The target was the TNase-like domain-containing protein from Sphingobacteriaceae.

Target sequence: MKYITSGIFFLFFTTIAICQTWVTGKVIRIADGDTITLLDENKQQLKIRLYGIDCPERRQDYGMIARQFTADRCFRQVIRVEIKQADRYGRKVGIVILPNGKNLNKELLKAGLAWHYLSFDHSKEFADLERNAKQKRRGLWRMNKPVAPWLYRKHAA

Starting minibinder sequence: QNLTDEDLFKEFKEYLKKNGGPEIAAAVAAAEAASDDDDDYELPKPVTSEQLEDFIIRRRKELKAQQ

Folding the sequences together gives this model.
């Protein structure tokens, strides 16, 4: 009988269940360049932290510029967020896809308005975007001695 | 004399009210009325983060030249 040997057939049904969680909502608040509040389809407010990057704090140099850059692109607009994880503060951590299809996390790095945050993201792409922005002296990389936001937070108490 | 970017953002908002013309001044005033306080304020279109950056860079150069 030609096809009773069906052992390989079971491998075709082994789909890797990639759990990708997406949320859609309207941006109703911009706290920082990397932190927004979304009103979702269930009228729940979700605090979103941008995955893999760290923007300057509001009182830090380039902080208000980074905040406004994010606002220009998504404030009061409907966006999609790919949820990567939750942080210890209950925020959803994710990749923001703008209405024009651009990745906001990448756009902030390209503009020199965010640092690559290696503790959560080891991707070469984010590192390359940060390095290119440094080489071209974009945004905060125009400063002589820019201070990383995580170092700023330690000293600002 | 050590103005933060938050301080210069407030300066830029006042600059736009005085010098942006009636449409920009009205848009700034409407955005202020719509926000709960100044800390939640976003600059209205067509004003951009690049214009804010240019203003801040210029102001910091002016402040350094005064020392």
């Amino acid at each position: 009988m030609k096809y009773i040997t069906s052992g390989i057939f079971f491998l075709f049904f082994t789909t890797i269940a990639i759990c990708q969680t997406w949320v859609t909502g309207k941006v109703i608040r911009i706290a920082d360049g990397d932190t927004i509040t979304l009103l979702d389809e269930n009228k729940q407010q979700l605090k979103i932290r941008l995955y893999g990057i760290d923007c300057p704090e509001r009182r830090q140099d380039y902080g208000m510029i980074a905040r406004q850059f994010t606002a220009d692109r998504c404030f009061r607009q409907v966006i999609r967020v790919e949820i990567k994880q939750a942080d210890r503060y209950g925020r959803k951590v994710g990749i923001v896809i703008l209405p024009n299809g651009k990745n906001l996390n990448k756009e902030l790095l390209k503009a020199g308005l965010a640092w690559h945050y290696l503790s959560f993201d080891h991707s070469k792409e984010f590192a390359d975007l940060e390095r290119n922005a440094k080489q071209k002296r974009r945004g905060l990389w125009r400063m002589n001695k820019p201070v990383a936001p995580w170092l700023y937070r330690k000293h600002a108490a | 004399q050590n103005l933060t970017d938050e301080d210069l953002f407030k300066e830029f908002k006042e600059y736009l009210k005085k010098n942006g013309g009636p449409e920009i001044a009205a848009a700034v005033a409407a955005a202020e009325a719509a926000s709960d306080d100044d800390d939640d304020y976003e600059l209205p279109k067509p004003v951009t983060s690049e214009q804010l950056e240019d203003f801040i860079i210029r102001r910091r150069k002016e402040l350094k030249a005064q020392q």

Every structure and effect reported here came from a computed prediction of the interface, not from measurement.

## Round 1: D40H + E53V

The D40H + E53V variant was predicted to bind worse than the starting design, which remained the template. In the binder's loop, H40 still lay against target R29 but lacked the aspartate's salt bridge. In helix 3, V53 kept contact with target I65 while losing both packing and a hydrogen bond with target Y62. Either change could have been responsible.

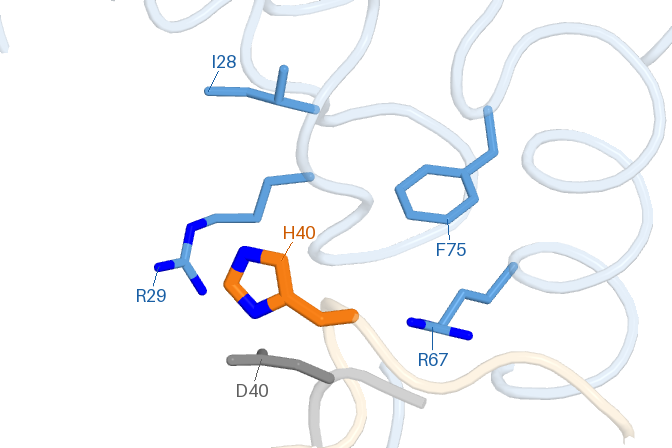
D40H beside target I28, R29, R67 and F75, with the old side chain in gray, the new one in orange and target residues in blue. Throughout, dashed lines are the polar contacts of just the one model drawn; the text goes by what most predictions agree on, which may be fewer bonds.

## Round 2: V47H + L52Q

Following V47H + L52Q, modelled binding was far weaker. Loop residue V47 had only grazed target D72, whereas L52 in helix 3 had rested on target I65 and Q68. The variant could not be placed reliably, so its contacts were unknown. Putting a polar amide against isoleucine was a plausible cost, though H47 may have contributed.

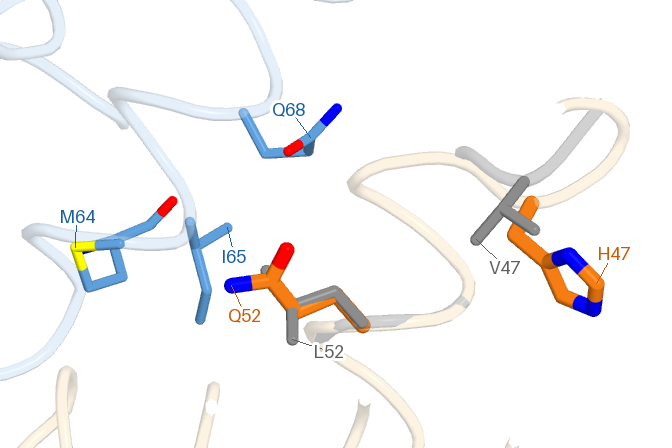
V47H + L52Q, shown with target M64, I65 and Q68.

## Round 3: A34W

Engineered into the template, A34W loosened predicted binding. Neither alanine nor tryptophan made a lasting contact with the target from this position in helix 2, so the contacts did not explain the loss.

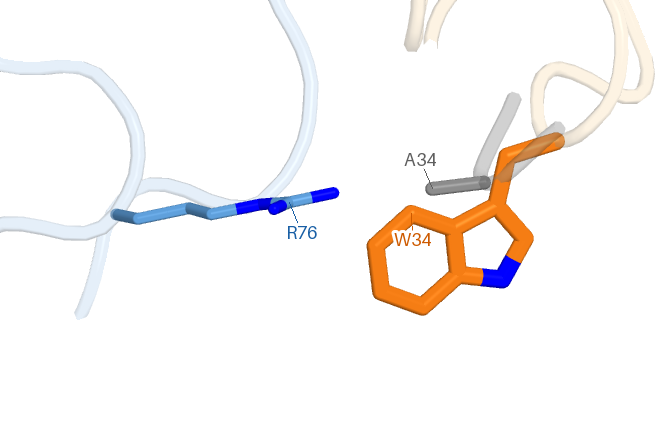
A34W, shown with target R76.

## Round 4: D40N + L52T

D40N + L52T rendered the binder far less sticky toward the target in the prediction. N40 gave up the loop's salt bridge to target R29 and only skimmed the surface. The shorter, more polar T52 lost target I65 and scarcely reached target Q68. An ionic and a hydrophobic contact thus disappeared together, and their costs could not be separated.

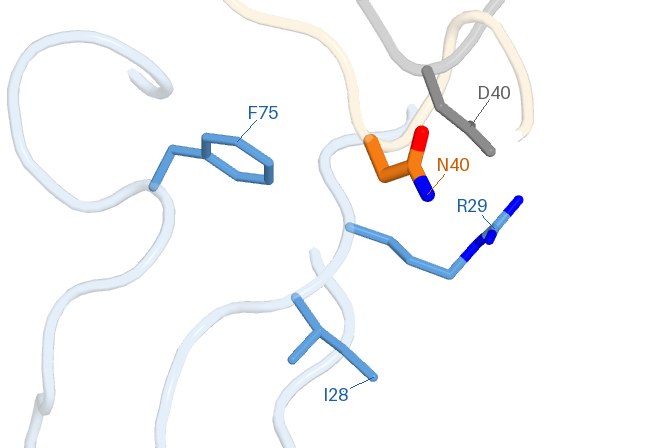
D40N with target I28, R29 and F75, the old binder laid onto the new pose.

## Round 5: D5R

With the binder carrying D5R, expected affinity fell sharply. In helix 1, D5 had sat close to the like charge of target D61, so a positive residue might have seemed attractive. Yet it had also packed against target M64 and hydrogen-bonded to the backbone of target Y62. No dependable pose emerged for the variant; arginine was perhaps too large for so close an approach.

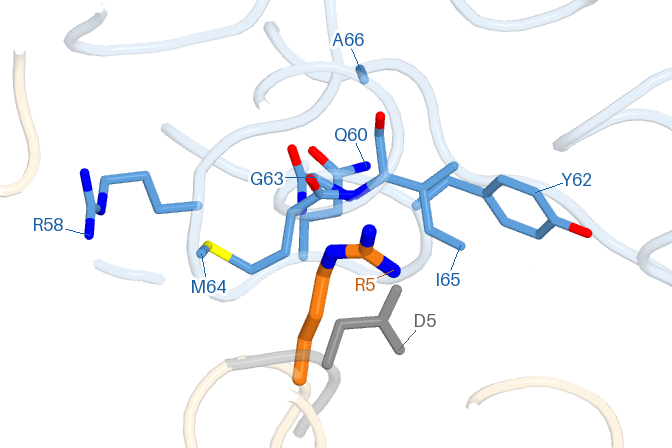
D5R with target R58, Q60, Y62 and M64, the variant laid onto the earlier design's pose.

## Round 6: E6M + Y41F

The computed interaction of the E6M + Y41F variant gained strength, and it became the template. In helix 1, M6 kept the packing on target M64 but surrendered salt bridges to target R58 and R59. In the loop, F41 retained a backbone hydrogen bond to target R67, which needed no tyrosine hydroxyl. With no new contact evident, the source of the gain was unclear.

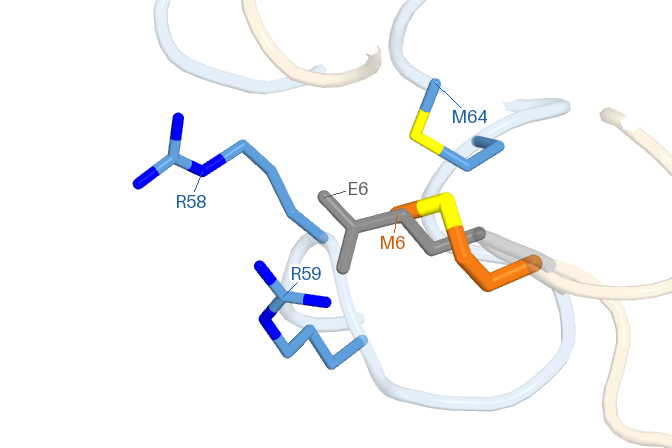
E6M, shown with target R58, R59 and M64.

## Round 7: L52F

The L52F variant was predicted to bind worse than the new template. Leucine had packed against target I65, and phenylalanine reached target M64 as well, while binder D39 lost its salt bridge to target R58. As both side chains are hydrophobic, the result suggested that shape also mattered at this helix 3 position.

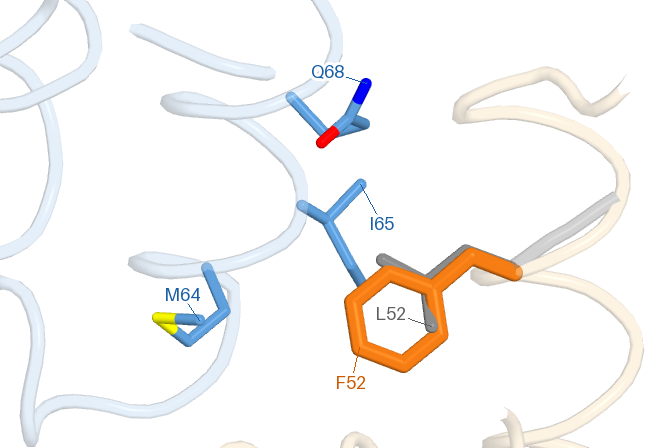
L52F, shown with target M64, I65 and Q68.

## Round 8: D39F

Following D39F, modelled binding was about as strong as before, and the change was not kept. This loop position traded its salt bridge with target R58 for packing on both R58 and R59, while its backbone still bonded to target R67. A ring lying against arginines may have repaid the lost charge pair.

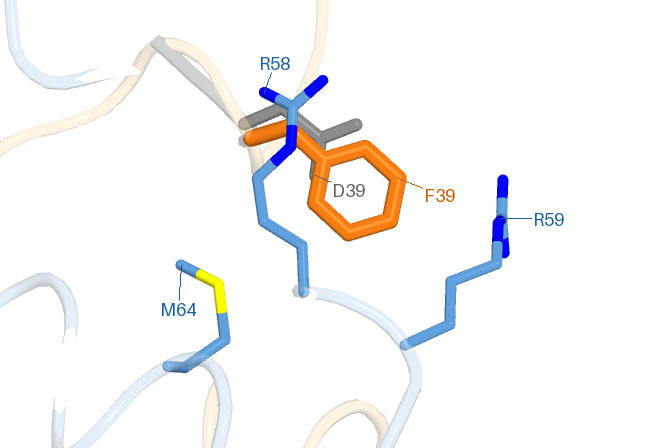
D39F, shown with target R58, R59 and M64.

## Round 9: E53S

Introduced into the template, E53S greatly loosened predicted binding. From helix 3, glutamate had packed on target Y62 and I65, hydrogen-bonded to that tyrosine and formed a salt bridge with target R142. Serine kept only the I65 contact, and the binder's loop also lost bonds to target R67 and Q68. Serine was probably too short to cover this surface.

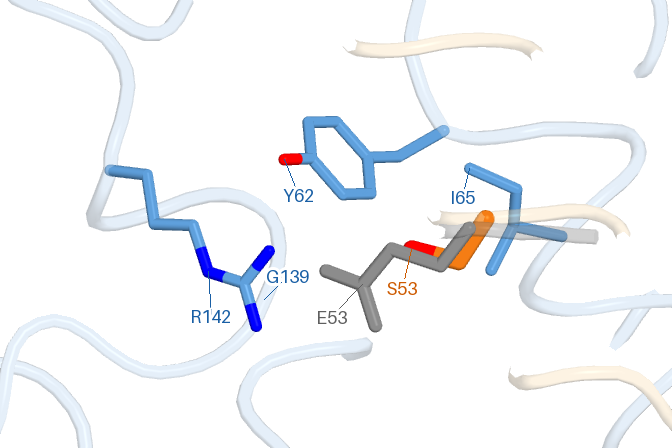
E53S, shown with target Y62, I65, G139 and R142.

## Round 10: D5N

With D5N, the binder's expected affinity fell. The amide removed the like-charge pairing with target D61, added packing on target Q60 and M64, and moved its hydrogen bond from the backbone of target Y62 to that of Q60. Relieving the repulsion was apparently not enough, perhaps because hydrogen-bond geometry mattered too.

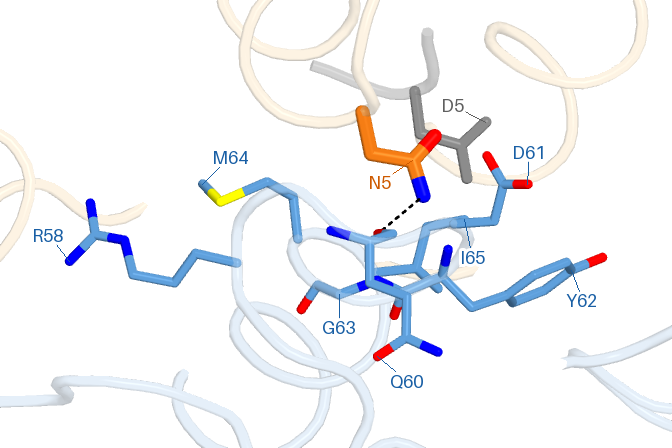
D5N, shown with target Q60, D61, Y62 and M64.

## Round 11: D5S + M6E

The computed interaction of the D5S + M6E variant grew stronger, and both changes entered the template. Free of the aspartate's charge conflict with target D61, S5 hydrogen-bonded to the backbones of target Q60 and M64, while its own backbone bonded to that of target R59. The restored E6 recovered salt bridges to target R58 and R59.

A small hydroxyl side chain plausibly let helix 1 settle against this target loop, although neither change was tested alone. Elsewhere, binder D37 and D38 gained salt bridges to target R29 and R58, and binder E42 lost its bridge to target R67.

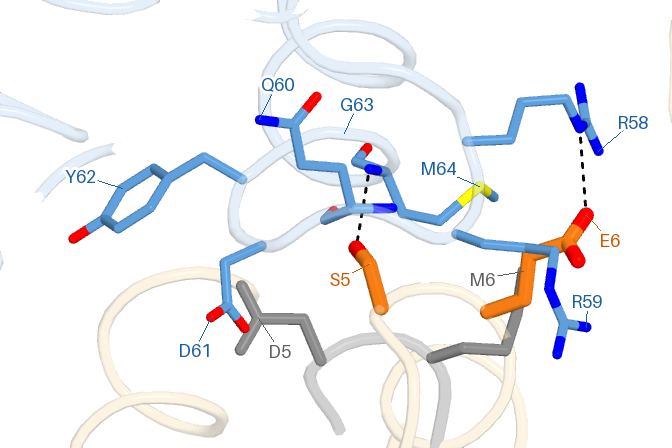
D5S + M6E, shown with the target stretch from R58 to M64.

## Round 12: E6M + F41E

The E6M + F41E variant was predicted to bind about as well as the template, which stayed unchanged. M6 lost the glutamate's salt bridges but still lay along target R58, R59 and M64. E41 preserved the backbone bond to target R67, and neighboring acidic residues of the binder changed partners. The two changes may have been individually harmless or may have offset each other.

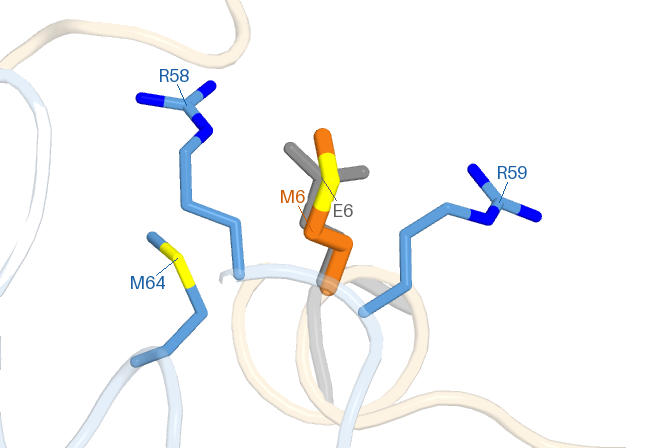
E6M beside target R58, R59 and M64.

## Round 13: S5T + F41M

Following S5T + F41M, modelled binding was weaker. T5 kept the hydrogen bond to the backbone of target Q60 but lost those to target R59 and M64. M41 held the same backbone bond to target R67 as phenylalanine had. Threonine's extra methyl group may have crowded a close fit, but contacts in the binder's loop also shifted, so F41M could not be excluded.

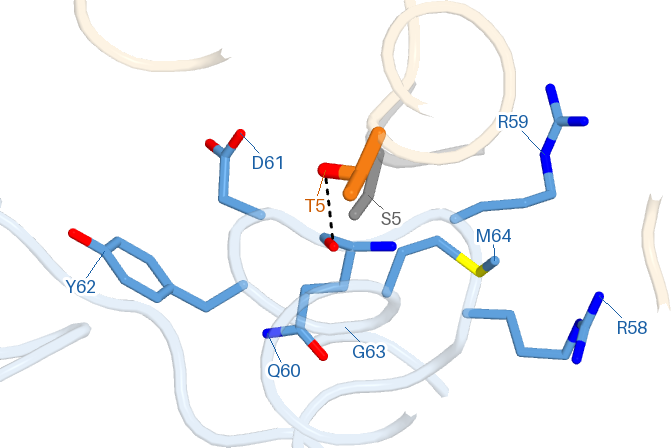
S5T, shown with the target stretch from R58 to M64.

## Round 14: D37A + L52Y

Built into the template, D37A + L52Y loosened predicted binding severely. In the loop, alanine abolished the salt bridge to target R29. Y52 spread over target M64, I65 and Q68, where leucine had packed on I65 alone. As in round 7, an aromatic ring may have fitted poorly despite touching more, though the lost charge pair could have shared the blame.

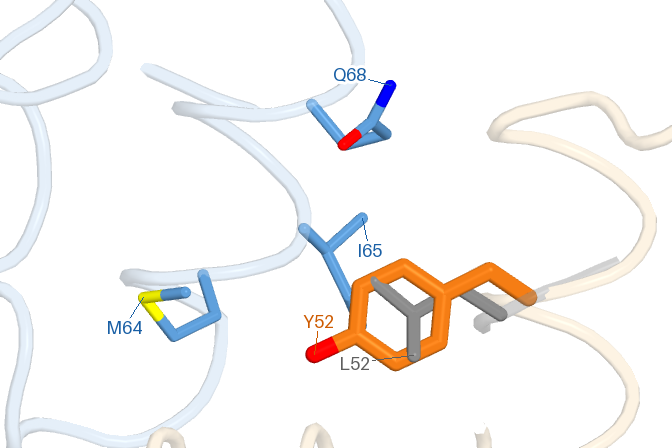
L52Y, shown with target M64, I65 and Q68.

## Round 15: E6N

When the binder carried E6N, its expected affinity dropped. Asparagine only brushed target R58, R59 and M64, forfeiting the glutamate's packing and salt bridges, and binder S5 no longer packed on that methionine. Since uncharged M6 had been tolerated in paired changes, reach seemed more important here than charge.

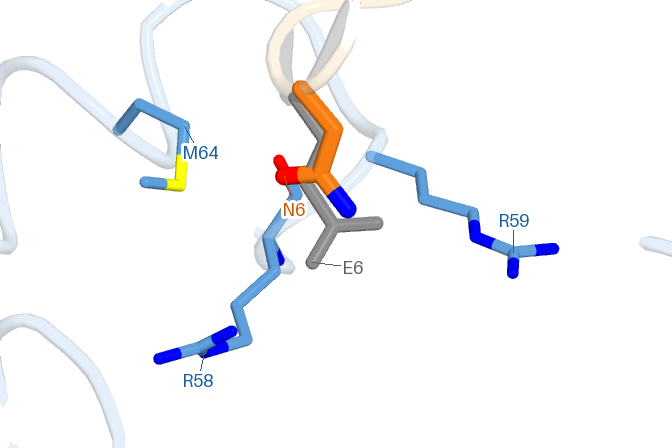
E6N, shown with target R58, R59 and M64.

## Round 16: S5Y

S5Y left the modelled binder far less sticky toward the target. Tyrosine lay against target D61, Y62 and I65 but made none of serine's hydrogen bonds to the target backbone. Binder T4 and E6 also lost packing on target R59 and R58, respectively. The ring probably displaced the start of helix 1, echoing the trouble with bulky arginine.

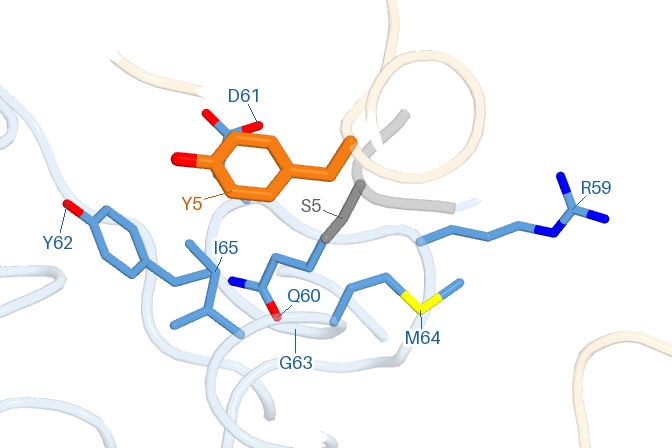
S5Y, shown with the target stretch from R59 to I65.

## Round 17: E42L

The computed interaction of the E42L variant gained greatly in strength, and it became the template. In the preceding template, this loop glutamate had packed only on target F75. Leucine engaged target I30, R67, A71 and F75, a largely nonpolar patch to which arginine can contribute its hydrocarbon stem.

Covering that patch without burying a charge was the likely advantage. The binder's loop also adjusted, with D40 replacing D37 as the partner of target R29.

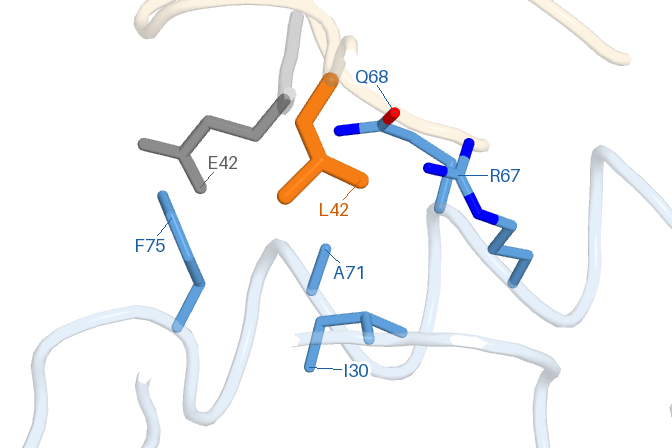
E42L, shown with target I30, R67, Q68, A71 and F75.

## Round 18: E53K

The E53K variant was predicted to bind about equally well, and the template kept glutamate. Lysine lost the hydrogen bond to target Y62 and the salt bridge to target R142, yet still packed on target Y62 and I65. Valine and serine had both lost the tyrosine contact, so a long side chain appeared to count for more than the sign of its charge.

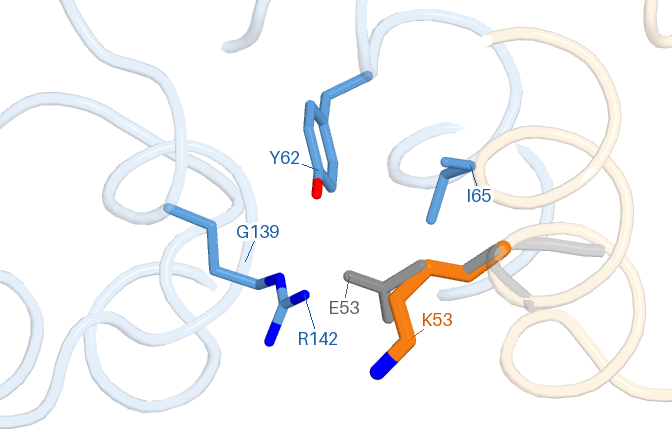
E53K, shown with target Y62, I65, G139 and R142.

## Round 19: T4S

Following T4S, modelled binding was essentially unchanged, and threonine was retained. Both residues rested against target R59 from just before helix 1, suggesting that the methyl group added little.

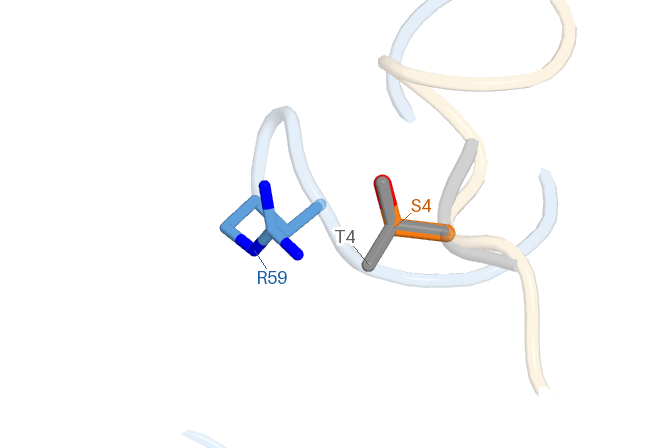
T4S, shown with target R59.

## The resulting design

The best design was the template from round 17: QNLTSEDLFKEFKEYLKKNGGPEIAAAVAAAEAASDDDDDFLLPKPVTSEQLEDFIIRRRKELKAQQ

It differed from the start by D5S + Y41F + E42L and was predicted to bind far better, with a confidently modelled interface.

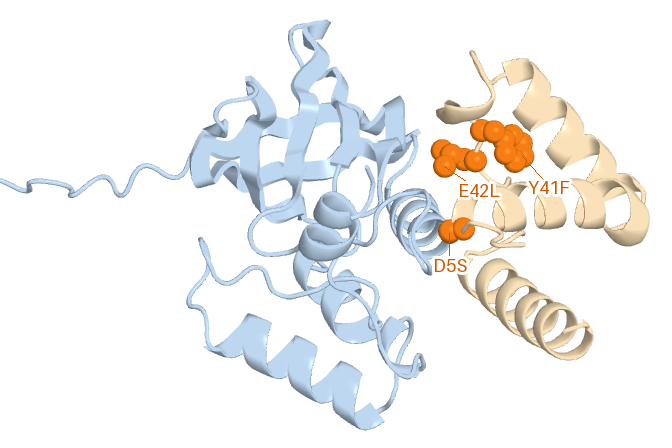
The final complex, with the target in pale blue, the binder in pale orange and the side chains changed by D5S + Y41F + E42L as orange spheres.

## What the predictions favored

The predictions favored nonpolar side chains that matched the target's surface. The clearest case was binder L42 on the patch formed by target I30, R67, A71 and F75. Binder L52 and I56 covered target I65, and binder F9 met target M64. Every variant replacing L52, whether with a polar or an aromatic residue, fared worse, although only L52F was tested alone.

At binder position 5, the preferred residue was serine, small and able to hydrogen-bond to the target backbone. Positions 6 and 53 appeared to need length, the first to reach target R58, R59 and M64 and the second to span target Y62 and I65. Glutamate served at both.

Around these positions, binder D39, D40 and R60 paired with target R58, R29 and D61, while the backbones of binder F41 and L43 bonded to target R67 and Q68. Some salt bridges could be lost without predicted cost when packing survived, though both variants lacking D40 did worse, each alongside another change. The predictions argued most clearly against bulk at position 5, short side chains at 6 and 53, glutamate at 42 and departures from leucine at 52.